Antibody Fv variants against a PTS EIIB type-3 domain

The target is a PTS EIIB type-3 domain-containing protein from Lachnospiraceae.

Target sequence: MKRIVLICMSGLSTNLLVNKMKRTAKERGIEAEICAMSELAFTRYEKPTDVLLLGPQVSFRLEEMKQKLCPAGVRVALIEPENFARMDAEAVLQQAMEA

Starting Fv, numbered sequentially along each chain: VH: EVQLVESGGGLVQPGGSLRLSCAASGFTSGYSITNWVRQAPGKGLEWVGQIFIVLEYSTTHYAESVKGRFTISRDDSKNSLYLQMNSLKTEDTAVYYCARIPYEGYIDVLYWGQGTTVTVSS VL: DIVMTQTPLSLSVTPGQPASISCKSSQSLLDWDDDRLINWVLQKPGQSPQRLIYEASKRYSGVPDRFSGSGSGTDFTLKISRVEAEDVGVYYCMQLGIETTFGQGTKLEIK

Predicted complex (target, then binder):
Amino acid sequence: MKRIVLICMSGLSTNLLVNKMKRTAKERGIEAEICAMSELAFTRYEKPTDVLLLGPQVSFRLEEMKQKLCPAGVRVALIEPENFARMDAEAVLQQAMEA
Amino acid sequence: EVQLVESGGGLVQPGGSLRLSCAASGFTSGYSITNWVRQAPGKGLEWVGQIFIVLEYSTTHYAESVKGRFTISRDDSKNSLYLQMNSLKTEDTAVYYCARIPYEGYIDVLYWGQGTTVTVSS
Amino acid sequence: DIVMTQTPLSLSVTPGQPASISCKSSQSLLDWDDDRLINWVLQKPGQSPQRLIYEASKRYSGVPDRFSGSGSGTDFTLKISRVEAEDVGVYYCMQLGIETTFGQGTKLEIK
């Protein structure tokens, strides 16, 4: 079970992407727990996280989040802007599943 | 101050073409969702299409009634969006608005322009 | 396709009295927390639409507190606690999404 969190500052686009990612994971037999939240909500989120994906609009946060979370075993990555714009759930899910 | 200004409306014959512009000011993000919405005389609001912008990338979606005839595009140098309308029909007669959701934190705030009038008539 | 149905389509109200407008979607709009996509807009005579309510119940800055929104799932309501002359116009509910949809509008008049 891989636990994936998406951080974005717009609820509409991120929730649509997460919904597509969940469908893709089911279709491919991938065991993943996928959710989205604001950066503020994440500071209070107490569940373990394996992968943190940042939306393009918060790209400036990438290096700080890596420095803070990688020592705790969290992989931090930026969602590629083209994939976010296209709502390409397969590409984003593949990015999250990479080691 | 945030503003959206539509322009380019006018009188055109059926089968003609027209390009509308939506000029934005006061928006600072390379991320936005912009809808084109129209209102025929005496009628309600009707969604026409959308452009979703993520930096240099964008995707578009259209209402079935305009698909294949209308195209939304962007010109970042002018901070403007365009609605290219081809093969116009009399039922395309309307006031056209752009309605934009800029990136302003995690609150989705909607802004409307003042509209531009398109009349398709012989 | 999601269809947004407003009732009533026309409303005539004595000044100072309350008004209530219903908006129903043909299917549930949101499966997620924070995904209330319902907005309410007012179009006054001769003007462009102006924003009133976002996320089903939150007022935009500058909107009087006599306007309130509520609802979840498929049923949403806009209430005006005391109608004033300046409230005349057509009220639309709208669902923000990839394919944005509007209700038919409710015309509010003063009788």
């Amino acid at each position: 079970m891989k636990r994936i969190v998406l951080i974005c500052m717009s609820g509409l686009s991120t929730n649509l992407l997460v919904n597509k990612m969940k469908r893709t994971a089911k279709e491919r037999g991938i065991e993943a727990e996928i959710c989205a939240m604001s950066e503020l909500a994440f500071t209070r989120y107490e569940k373990p996280t394996d992968v943190l994906l940042l939306g393009p609009q918060v790209s400036f946060r990438l290096e700080e989040m890596k420095q803070k979370l990688c020592p705790a075993g969290v992989r931090v990555a930026l969602i590629e802007p083209e994939n976010f714009a296209r709502m390409d759930a397969e590409a984003v899910l593949q990015q999250a599943m990479e080691a | 101050e945030v503003q959206l200004v539509e322009s380019g409306g006018g009188l055109v014959q059926p089968g003609g073409s027209l390009r509308l512009s939506c000029a934005a000011s006061g928006f600072t993000s390379g991320y936005s969702i912009t809808n084109w919405v129209r209102q025929a005389p005496g009628k309600g609001l009707e969604w026409v299409g959308q452009i979703f912008i993520v930096l240099e990338y964008s995707t578009t979606h259209y209402a079935e009634s305009v698909k294949g005839r209308f195209t939304i595009s962007r010109d970042d140098s002018k901070n403007s969006l365009y609605l290219q309308m081809n093969s116009l029909k009399t039922e395309d007669t309307a006031v056209y608005y752009c309605a934009r959701i800029p990136y302003e934190g995690y609150i989705d705030v909607l802004y409307w322009g003042q509209g531009t009038t398109v009349t398709v008539s012989s | 396709d999601i269809v947004m149905t407003q009732t009533p389509l026309s409303l005539s109200v004595t000044p100072g009295q309350p008004a209530s407008i219903s908006c129903k979607s043909s299917q549930s709009l949101l499966d997620w927390d924070d995904d209330r996509l319902i907005n309410w807009v007012l179009q006054k005579p001769g003007q462009s639409p102006q924003r009133l309510i976002y996320e089903a119940s939150k007022r935009y800055s500058g909107v009087p507190d006599r306007f309130s929104g509520s609802g979840s799932g498929t049923d949403f309501t806009l209430k005006i606690s005391r109608v004033e002359a300046e409230d005349v116009g057509v009220y639309y509910c709208m669902q923000l999404g990839i394919e944005t949809t509007f209700g038919q509008g409710t015309k509010l008049e003063i009788k």

Nothing here is measured; every structure and outcome is a computed prediction.

Step 1 makes light-chain L96N in CDR-L3, where the leucine grazes target L12. The variant is predicted to bind worse than the starting design, which remains the template. It cannot be placed reliably on the target, so its contacts are unknown. A polar amide is plausibly a poor neighbor for the target's leucine.

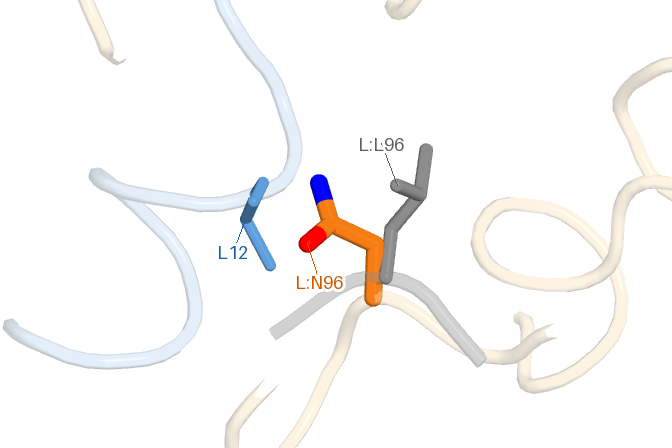
Light-chain L96N overlaid on the template's pose near target L12, with the old side chain gray, the new one orange and the target blue. Each close-up shows one of several predicted models, with close polar atoms joined by dashes; the text counts only contacts that most of the models share.

Step 2 combines heavy-chain T59W and Y103F. In CDR-H2, T59 hydrogen-bonds to the backbone of target A85 and rests against target R86; in CDR-H3, Y103 contacts target M9 and Q57. My read on the prediction: probably a large loss in affinity. No dependable pose emerges. Tryptophan replaces a small hydrogen-bonding side chain with a bulky ring, but the tyrosine hydroxyl also goes, and the effects cannot be separated.

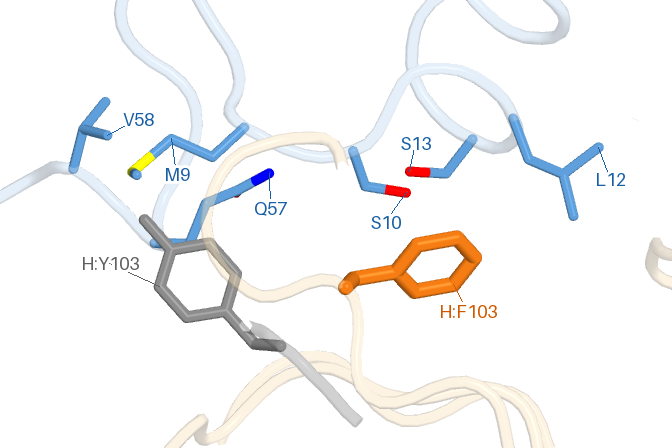
Heavy-chain Y103F overlaid on the template's pose, near target M9, S10, S13 and Q57.

Step 3 pairs heavy-chain T59K with light-chain D35T. The threonine bonds to the backbone of target A85, while the CDR-L1 aspartate has no lasting target contact. In the model, this variant engages the target less strongly than the template does. Its placement is uncertain. Lysine might give up the hydrogen bond and bring a positive charge near target R86, though the light-chain mutation could also contribute.

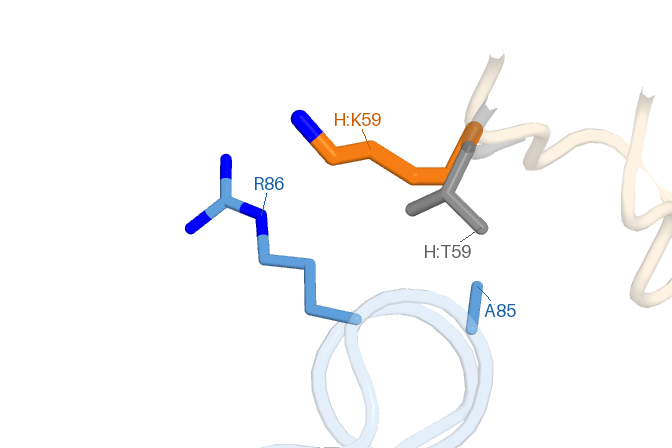
Heavy-chain T59K beside target A85 and R86.

Step 4 is heavy-chain Y31F, removing the hydroxyl from a CDR-H1 ring that lies against target Q57. The Y31F variant is predicted to bind better and becomes the template. Phenylalanine meets the same glutamine, so the contacts do not explain the gain. Perhaps the ring does the useful packing and the hydroxyl is costly to shield from water.

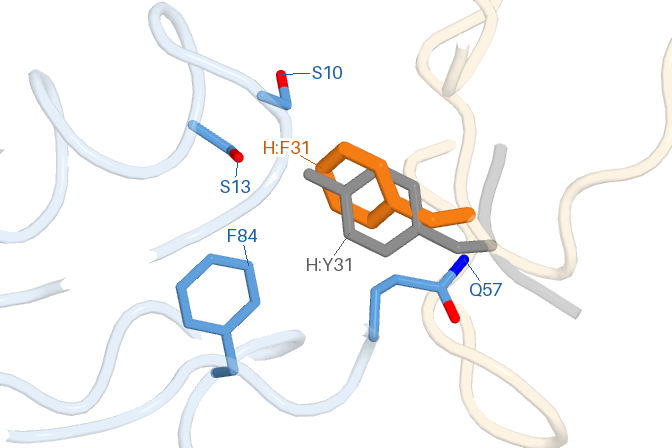
Heavy-chain Y31F among target S10, S13, Q57 and F84.

Step 5 makes heavy-chain Y57T and Y103F. The first tyrosine, in CDR-H2, covers target P81 and E82, and the second touches target M9 and Q57. The calculation points to a probable loss in affinity. Threonine now meets target E82 and A85, phenylalanine shifts to target S10 and S13, and light-chain W32 loses target N19. Aromatic rings sit well against proline, so uncovering target P81 is one possible cost.

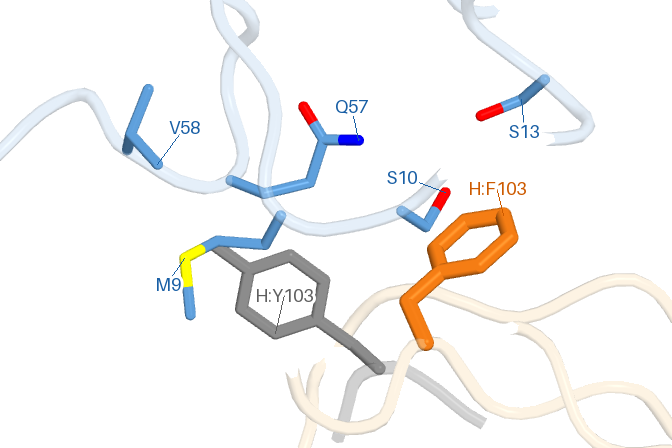
Heavy-chain Y103F with target M9, S10, S13 and Q57.

Step 6 makes heavy-chain Y57T alone, again taking the ring off target P81 and E82. This variant is expected to engage the target far less strongly than the template does. It finds no reliable pose. The mutation is therefore unfavorable by itself, probably because threonine is too short to cover that helical surface. Why the pair in step 5 suffers less is unclear.

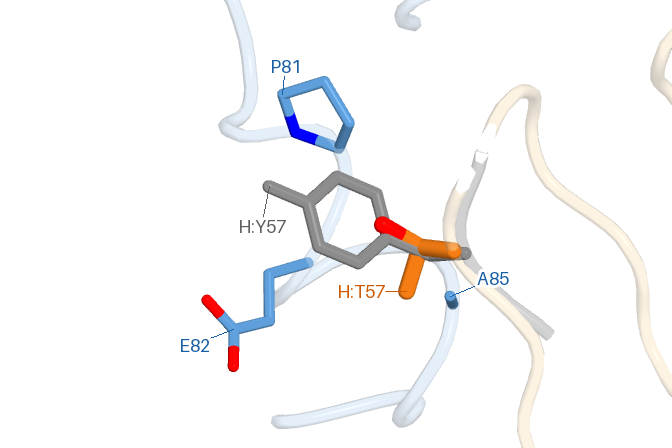
Heavy-chain Y57T facing target P81, E82 and A85.

Step 7 combines heavy-chain Y57S, over target P81 and E82, with light-chain L96I, where the leucine leans on target L12 in the current template. The variant is predicted to bind far worse. Its contacts cannot be assigned. A second small replacement for the tyrosine fits a need for the ring, although isoleucine's different branching may add to the loss.

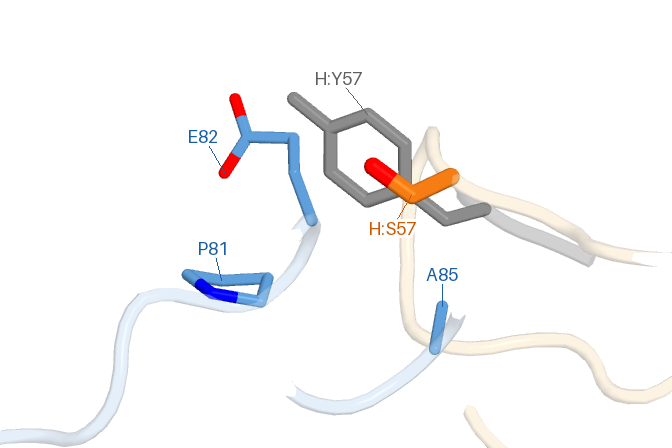
Heavy-chain Y57S near target P81, E82 and A85.

Step 8 is heavy-chain V54T. This CDR-H2 valine nestles among target P56, P81, F84 and A85. My read on V54T: a large predicted drop in affinity. The model gives no trustworthy placement. Threonine has nearly the shape of valine, so the likely problem is polarity, with a hydroxyl replacing a methyl among nonpolar side chains.

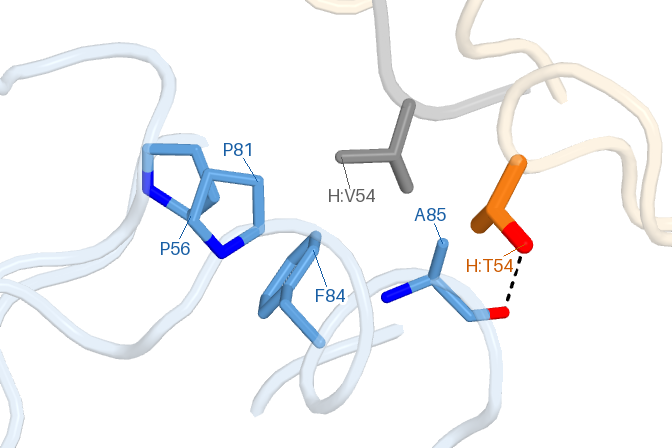
Heavy-chain V54T among target P56, P81, F84 and A85.

Step 9 makes heavy-chain S29T and F31S in CDR-H1. The serine has no steady partner, and the phenylalanine rests on target Q57. As modelled, the variant holds the target less strongly than the template does. Heavy-chain T29 still lacks a partner, while S31 touches target Q57 and hydrogen-bonds to it. The new bond apparently fails to repay the lost ring, though the two mutations are not tested apart.

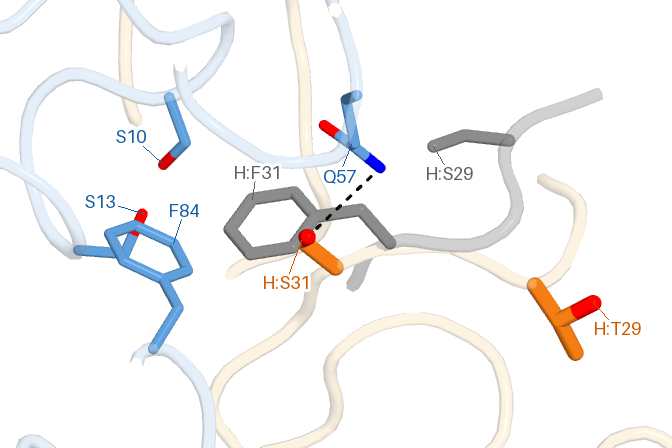
Heavy-chain F31S and S29T with target S10, S13, Q57 and F84.

Step 10 is heavy-chain Y103Q, replacing the ring that contacts target M9 and Q57. The Y103Q variant is predicted to bind better and is carried forward as the template. Glutamine fits against target S10 and S13, hydrogen-bonds to the side chain and backbone of S13, and bonds through its own backbone to target Q57. Heavy-chain G105 gains backbone-to-backbone bonds with target M9 and S10, while heavy-chain D108 loses its bond to S10. A flexible amide that both donates and accepts hydrogen bonds likely suits this serine-lined spot better than a ring.

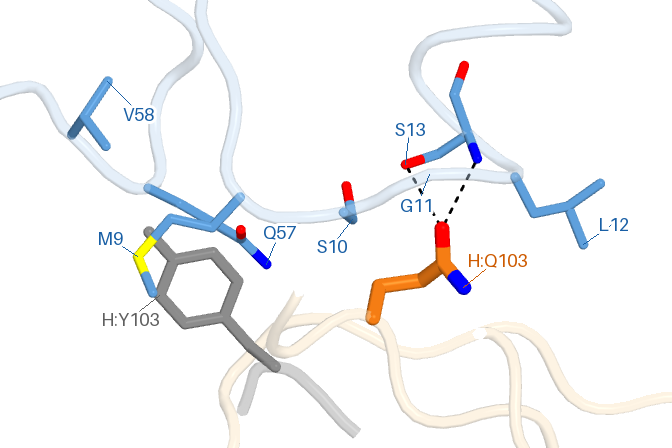
Heavy-chain Y103Q with target M9, S10, S13 and Q57.

Step 11 pairs heavy-chain F31Y with light-chain G97I. The phenylalanine now lies against target P56 and Q57, and the CDR-L3 glycine only brushes target L16. The prediction suggests a large loss in affinity. Both new residues keep the old contacts. Elsewhere, heavy-chain G105 loses its bond to target S10 and heavy-chain D108 leaves target G11, while heavy-chain T59 gains packing with target A85. The restored hydroxyl may hurt, as step 4 implies, and isoleucine may strain a loop shaped around glycine.

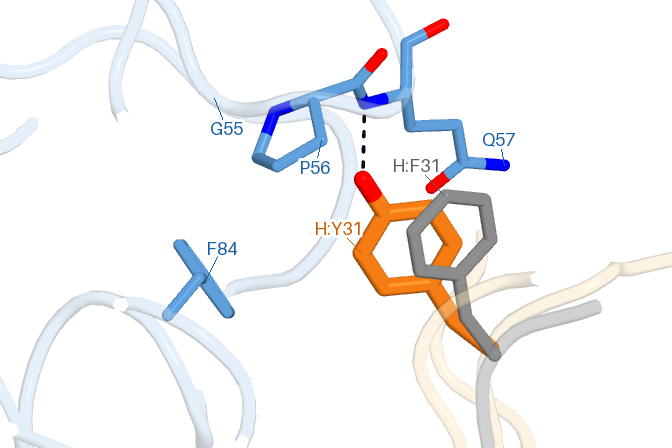
Heavy-chain F31Y beside target G55, P56, Q57 and F84.

Step 12 makes light-chain R36I and I98L. The CDR-L1 arginine skims target G11 and N15, and the CDR-L3 isoleucine just reaches target L16. The variant is computed to engage the target more strongly than the template, and replaces it. Light-chain I36 settles against target G11, and light-chain L98 against target M87. Light-chain D31 gains a salt bridge to target R23, and light-chain W32 adds target N15 and V18.

Some contacts go: heavy-chain Q103 loses packing with target S13, heavy-chain G105 its bond to target M9, and heavy-chain D108 its packing with target G11. The two nonpolar side chains may seat the light chain more snugly along the target helix, but neither can take the credit alone.

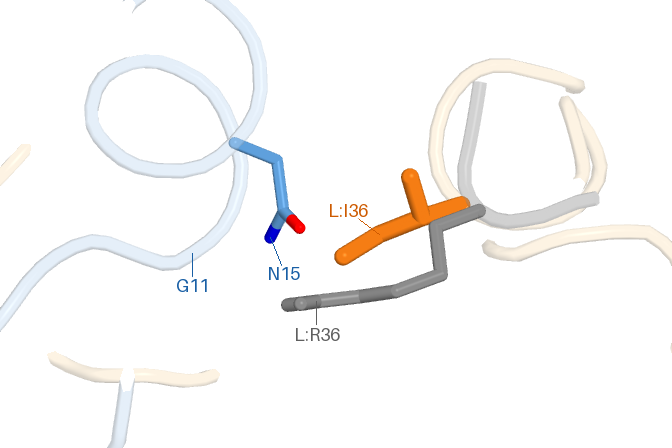
Light-chain R36I near target G11 and N15.

Step 13 is light-chain W32P. The CDR-L1 tryptophan spans target N15, V18, N19 and K22 along one helix. The W32P variant is predicted to bind worse. Proline only grazes target K22, and backbone hydrogen bonds vanish from light-chain L29 to target N19 and R23 and from light-chain D31 to target N19. Proline probably disturbs the loop while offering nothing in place of the ring.

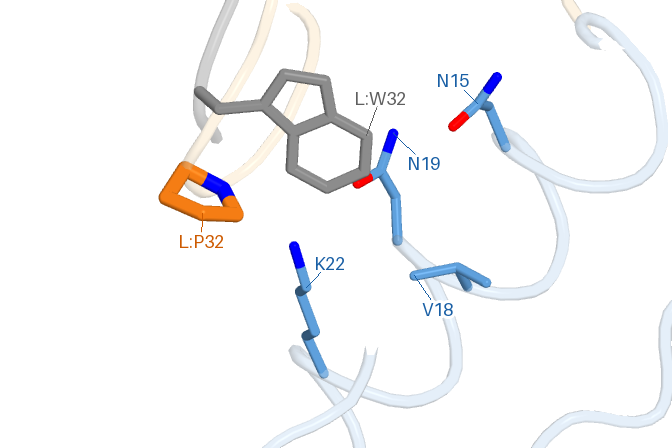
Light-chain W32P facing target N15, V18, N19 and K22.

Step 14 combines heavy-chain F31L and T59Y. The phenylalanine covers target P56 and Q57, and the threonine bonds to the backbone of target A85. My read on this pair: a large expected loss in affinity. Leucine keeps only target Q57, and tyrosine lies against target R86 without the A85 bond. Backbone bonds also go from heavy-chain Q103 to target Q57, heavy-chain Y106 to target M9, and light-chain D31 to target N19. Such scattered losses suggest a shift of the whole Fv.

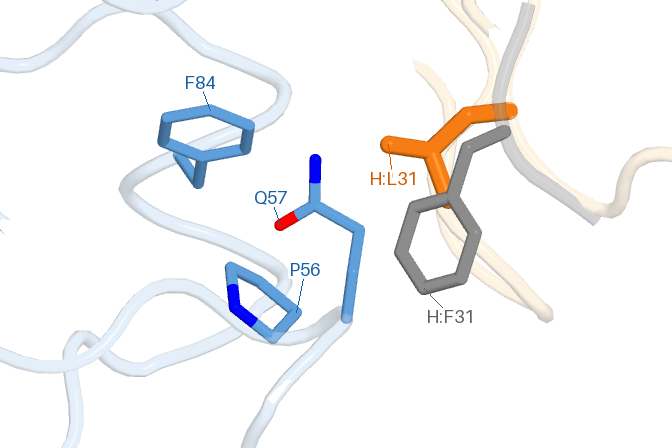
Heavy-chain F31L with target P56, Q57 and F84.

Step 15 is heavy-chain Y106D. This CDR-H3 tyrosine rests on target C8 and M9 and shares a backbone-to-backbone bond with M9. In the model, the variant engages the target about as strongly as the template, which is kept. Aspartate retains only a faint contact with target M9. The contacts do not explain why so little changes in the outcome.

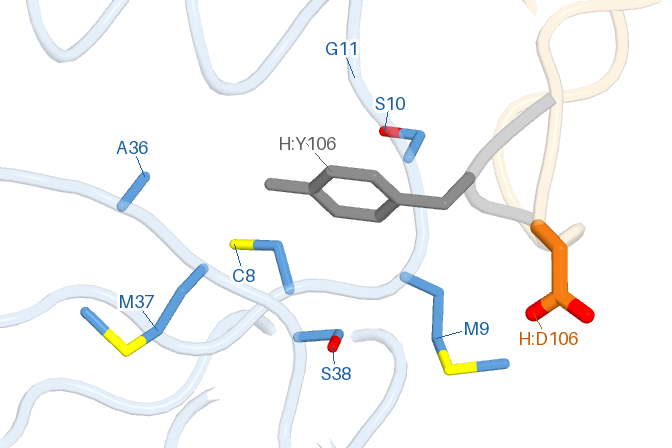
Heavy-chain Y106D near target C8, M9, S10 and S38.

Step 16 makes light-chain D31E and W32D. The aspartate has a backbone bond to target N19 and a salt bridge to target R23, and the tryptophan covers target N15, V18, N19 and K22. The variant is predicted to bind about as well, and the template stands. Light-chain E31 keeps the backbone bond but loses the bridge, while light-chain D32 forms one with target K22. Charge pairing with this basic patch may offset the lost packing, which proline cannot do.

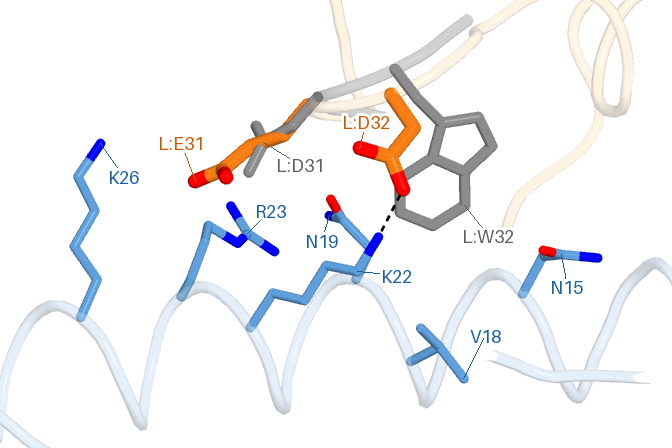
Light-chain D31E and W32D along target N15, V18, N19, K22 and R23.

Step 17 is heavy-chain E104L, at a CDR-H3 glutamate that only brushes target M9. My read on the prediction: probably no real difference in affinity, and the mutation is not kept. Leucine contacts target Q57, and heavy-chain G105 regains its backbone bond with target M9. The added contacts bring no clear benefit, perhaps because this side chain is peripheral.

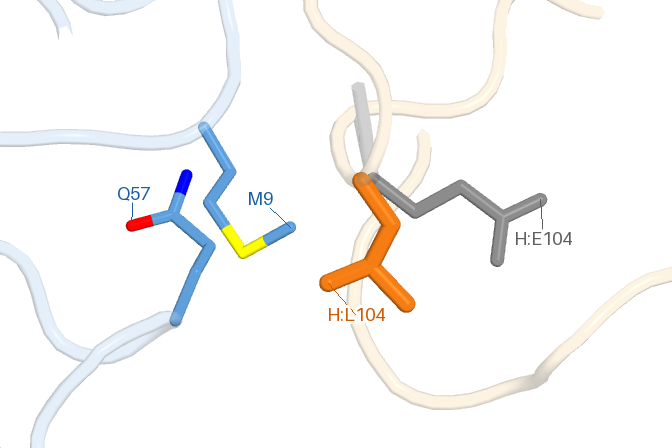
Heavy-chain E104L with target M9 and Q57.

Step 18 makes heavy-chain T59Y alone, replacing the threonine bonded to the backbone of target A85. The variant is expected to engage the target less strongly than the template does. Tyrosine trades that bond for packing against target R86. Heavy-chain I33 loses target L12, and heavy-chain Q103 loses its bonds to target Q57 and the S13 backbone, although heavy-chain D108 gains one to the backbone of target G11. A bulky residue here seems to displace the heavy chain. The steeper loss in step 14 suggests that F31L adds its own cost.

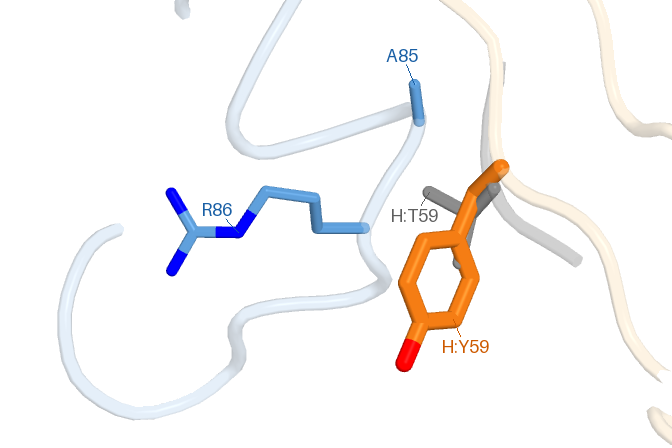
Heavy-chain T59Y beside target A85 and R86.

The best design overall is the template from step 12, carrying heavy-chain Y31F and Y103Q and light-chain R36I and I98L. It is predicted to bind far better than the start, and its interface is modelled with confidence.

Final sequence: VH: EVQLVESGGGLVQPGGSLRLSCAASGFTSGFSITNWVRQAPGKGLEWVGQIFIVLEYSTTHYAESVKGRFTISRDDSKNSLYLQMNSLKTEDTAVYYCARIPQEGYIDVLYWGQGTTVTVSS VL: DIVMTQTPLSLSVTPGQPASISCKSSQSLLDWDDDILINWVLQKPGQSPQRLIYEASKRYSGVPDRFSGSGSGTDFTLKISRVEAEDVGVYYCMQLGLETTFGQGTKLEIK

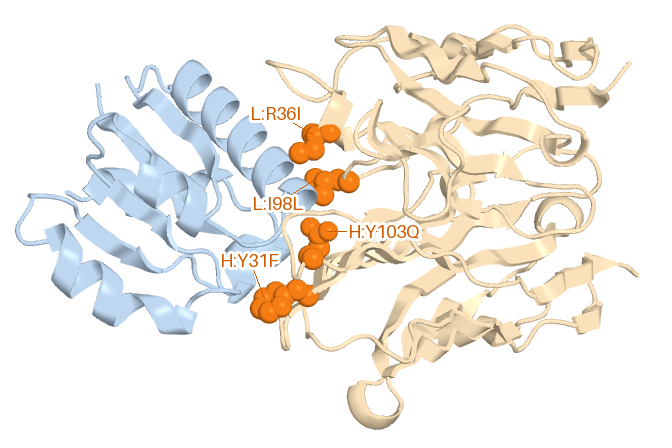
The final complex, with the target pale blue, the binder pale orange and side chains that differ from the start as orange spheres.

Around target P56 and the stretch from P81 to M87, the predictions favor nonpolar packing: phenylalanine at heavy-chain 31, valine at heavy-chain 54 and the tyrosine ring at heavy-chain 57. Heavy-chain F52 and L55 share this patch but are never varied. At its edge, a small hydrogen-bonding threonine at heavy-chain 59 suits the backbone of target A85, and near target S10 and S13 the preference is for glutamine at heavy-chain 103.

At light-chain 36, 96 and 98, they favor aliphatic side chains against target G11, L12 and M87, with the gain at 36 and 98 seen only as a pair. Along the target helix bearing N19, K22 and R23, they favor intact CDR-L1 backbone bonds, with either tryptophan at light-chain 32 or an acidic pair at 31 and 32. Heavy-chain 104 and 106 each tolerate the one replacement tried.

The predictions argue against a hydroxyl at heavy-chain 31 or 54, losing the ring at heavy-chain 31 or 57, long or bulky residues at heavy-chain 59, asparagine at light-chain 96 and proline at light-chain 32.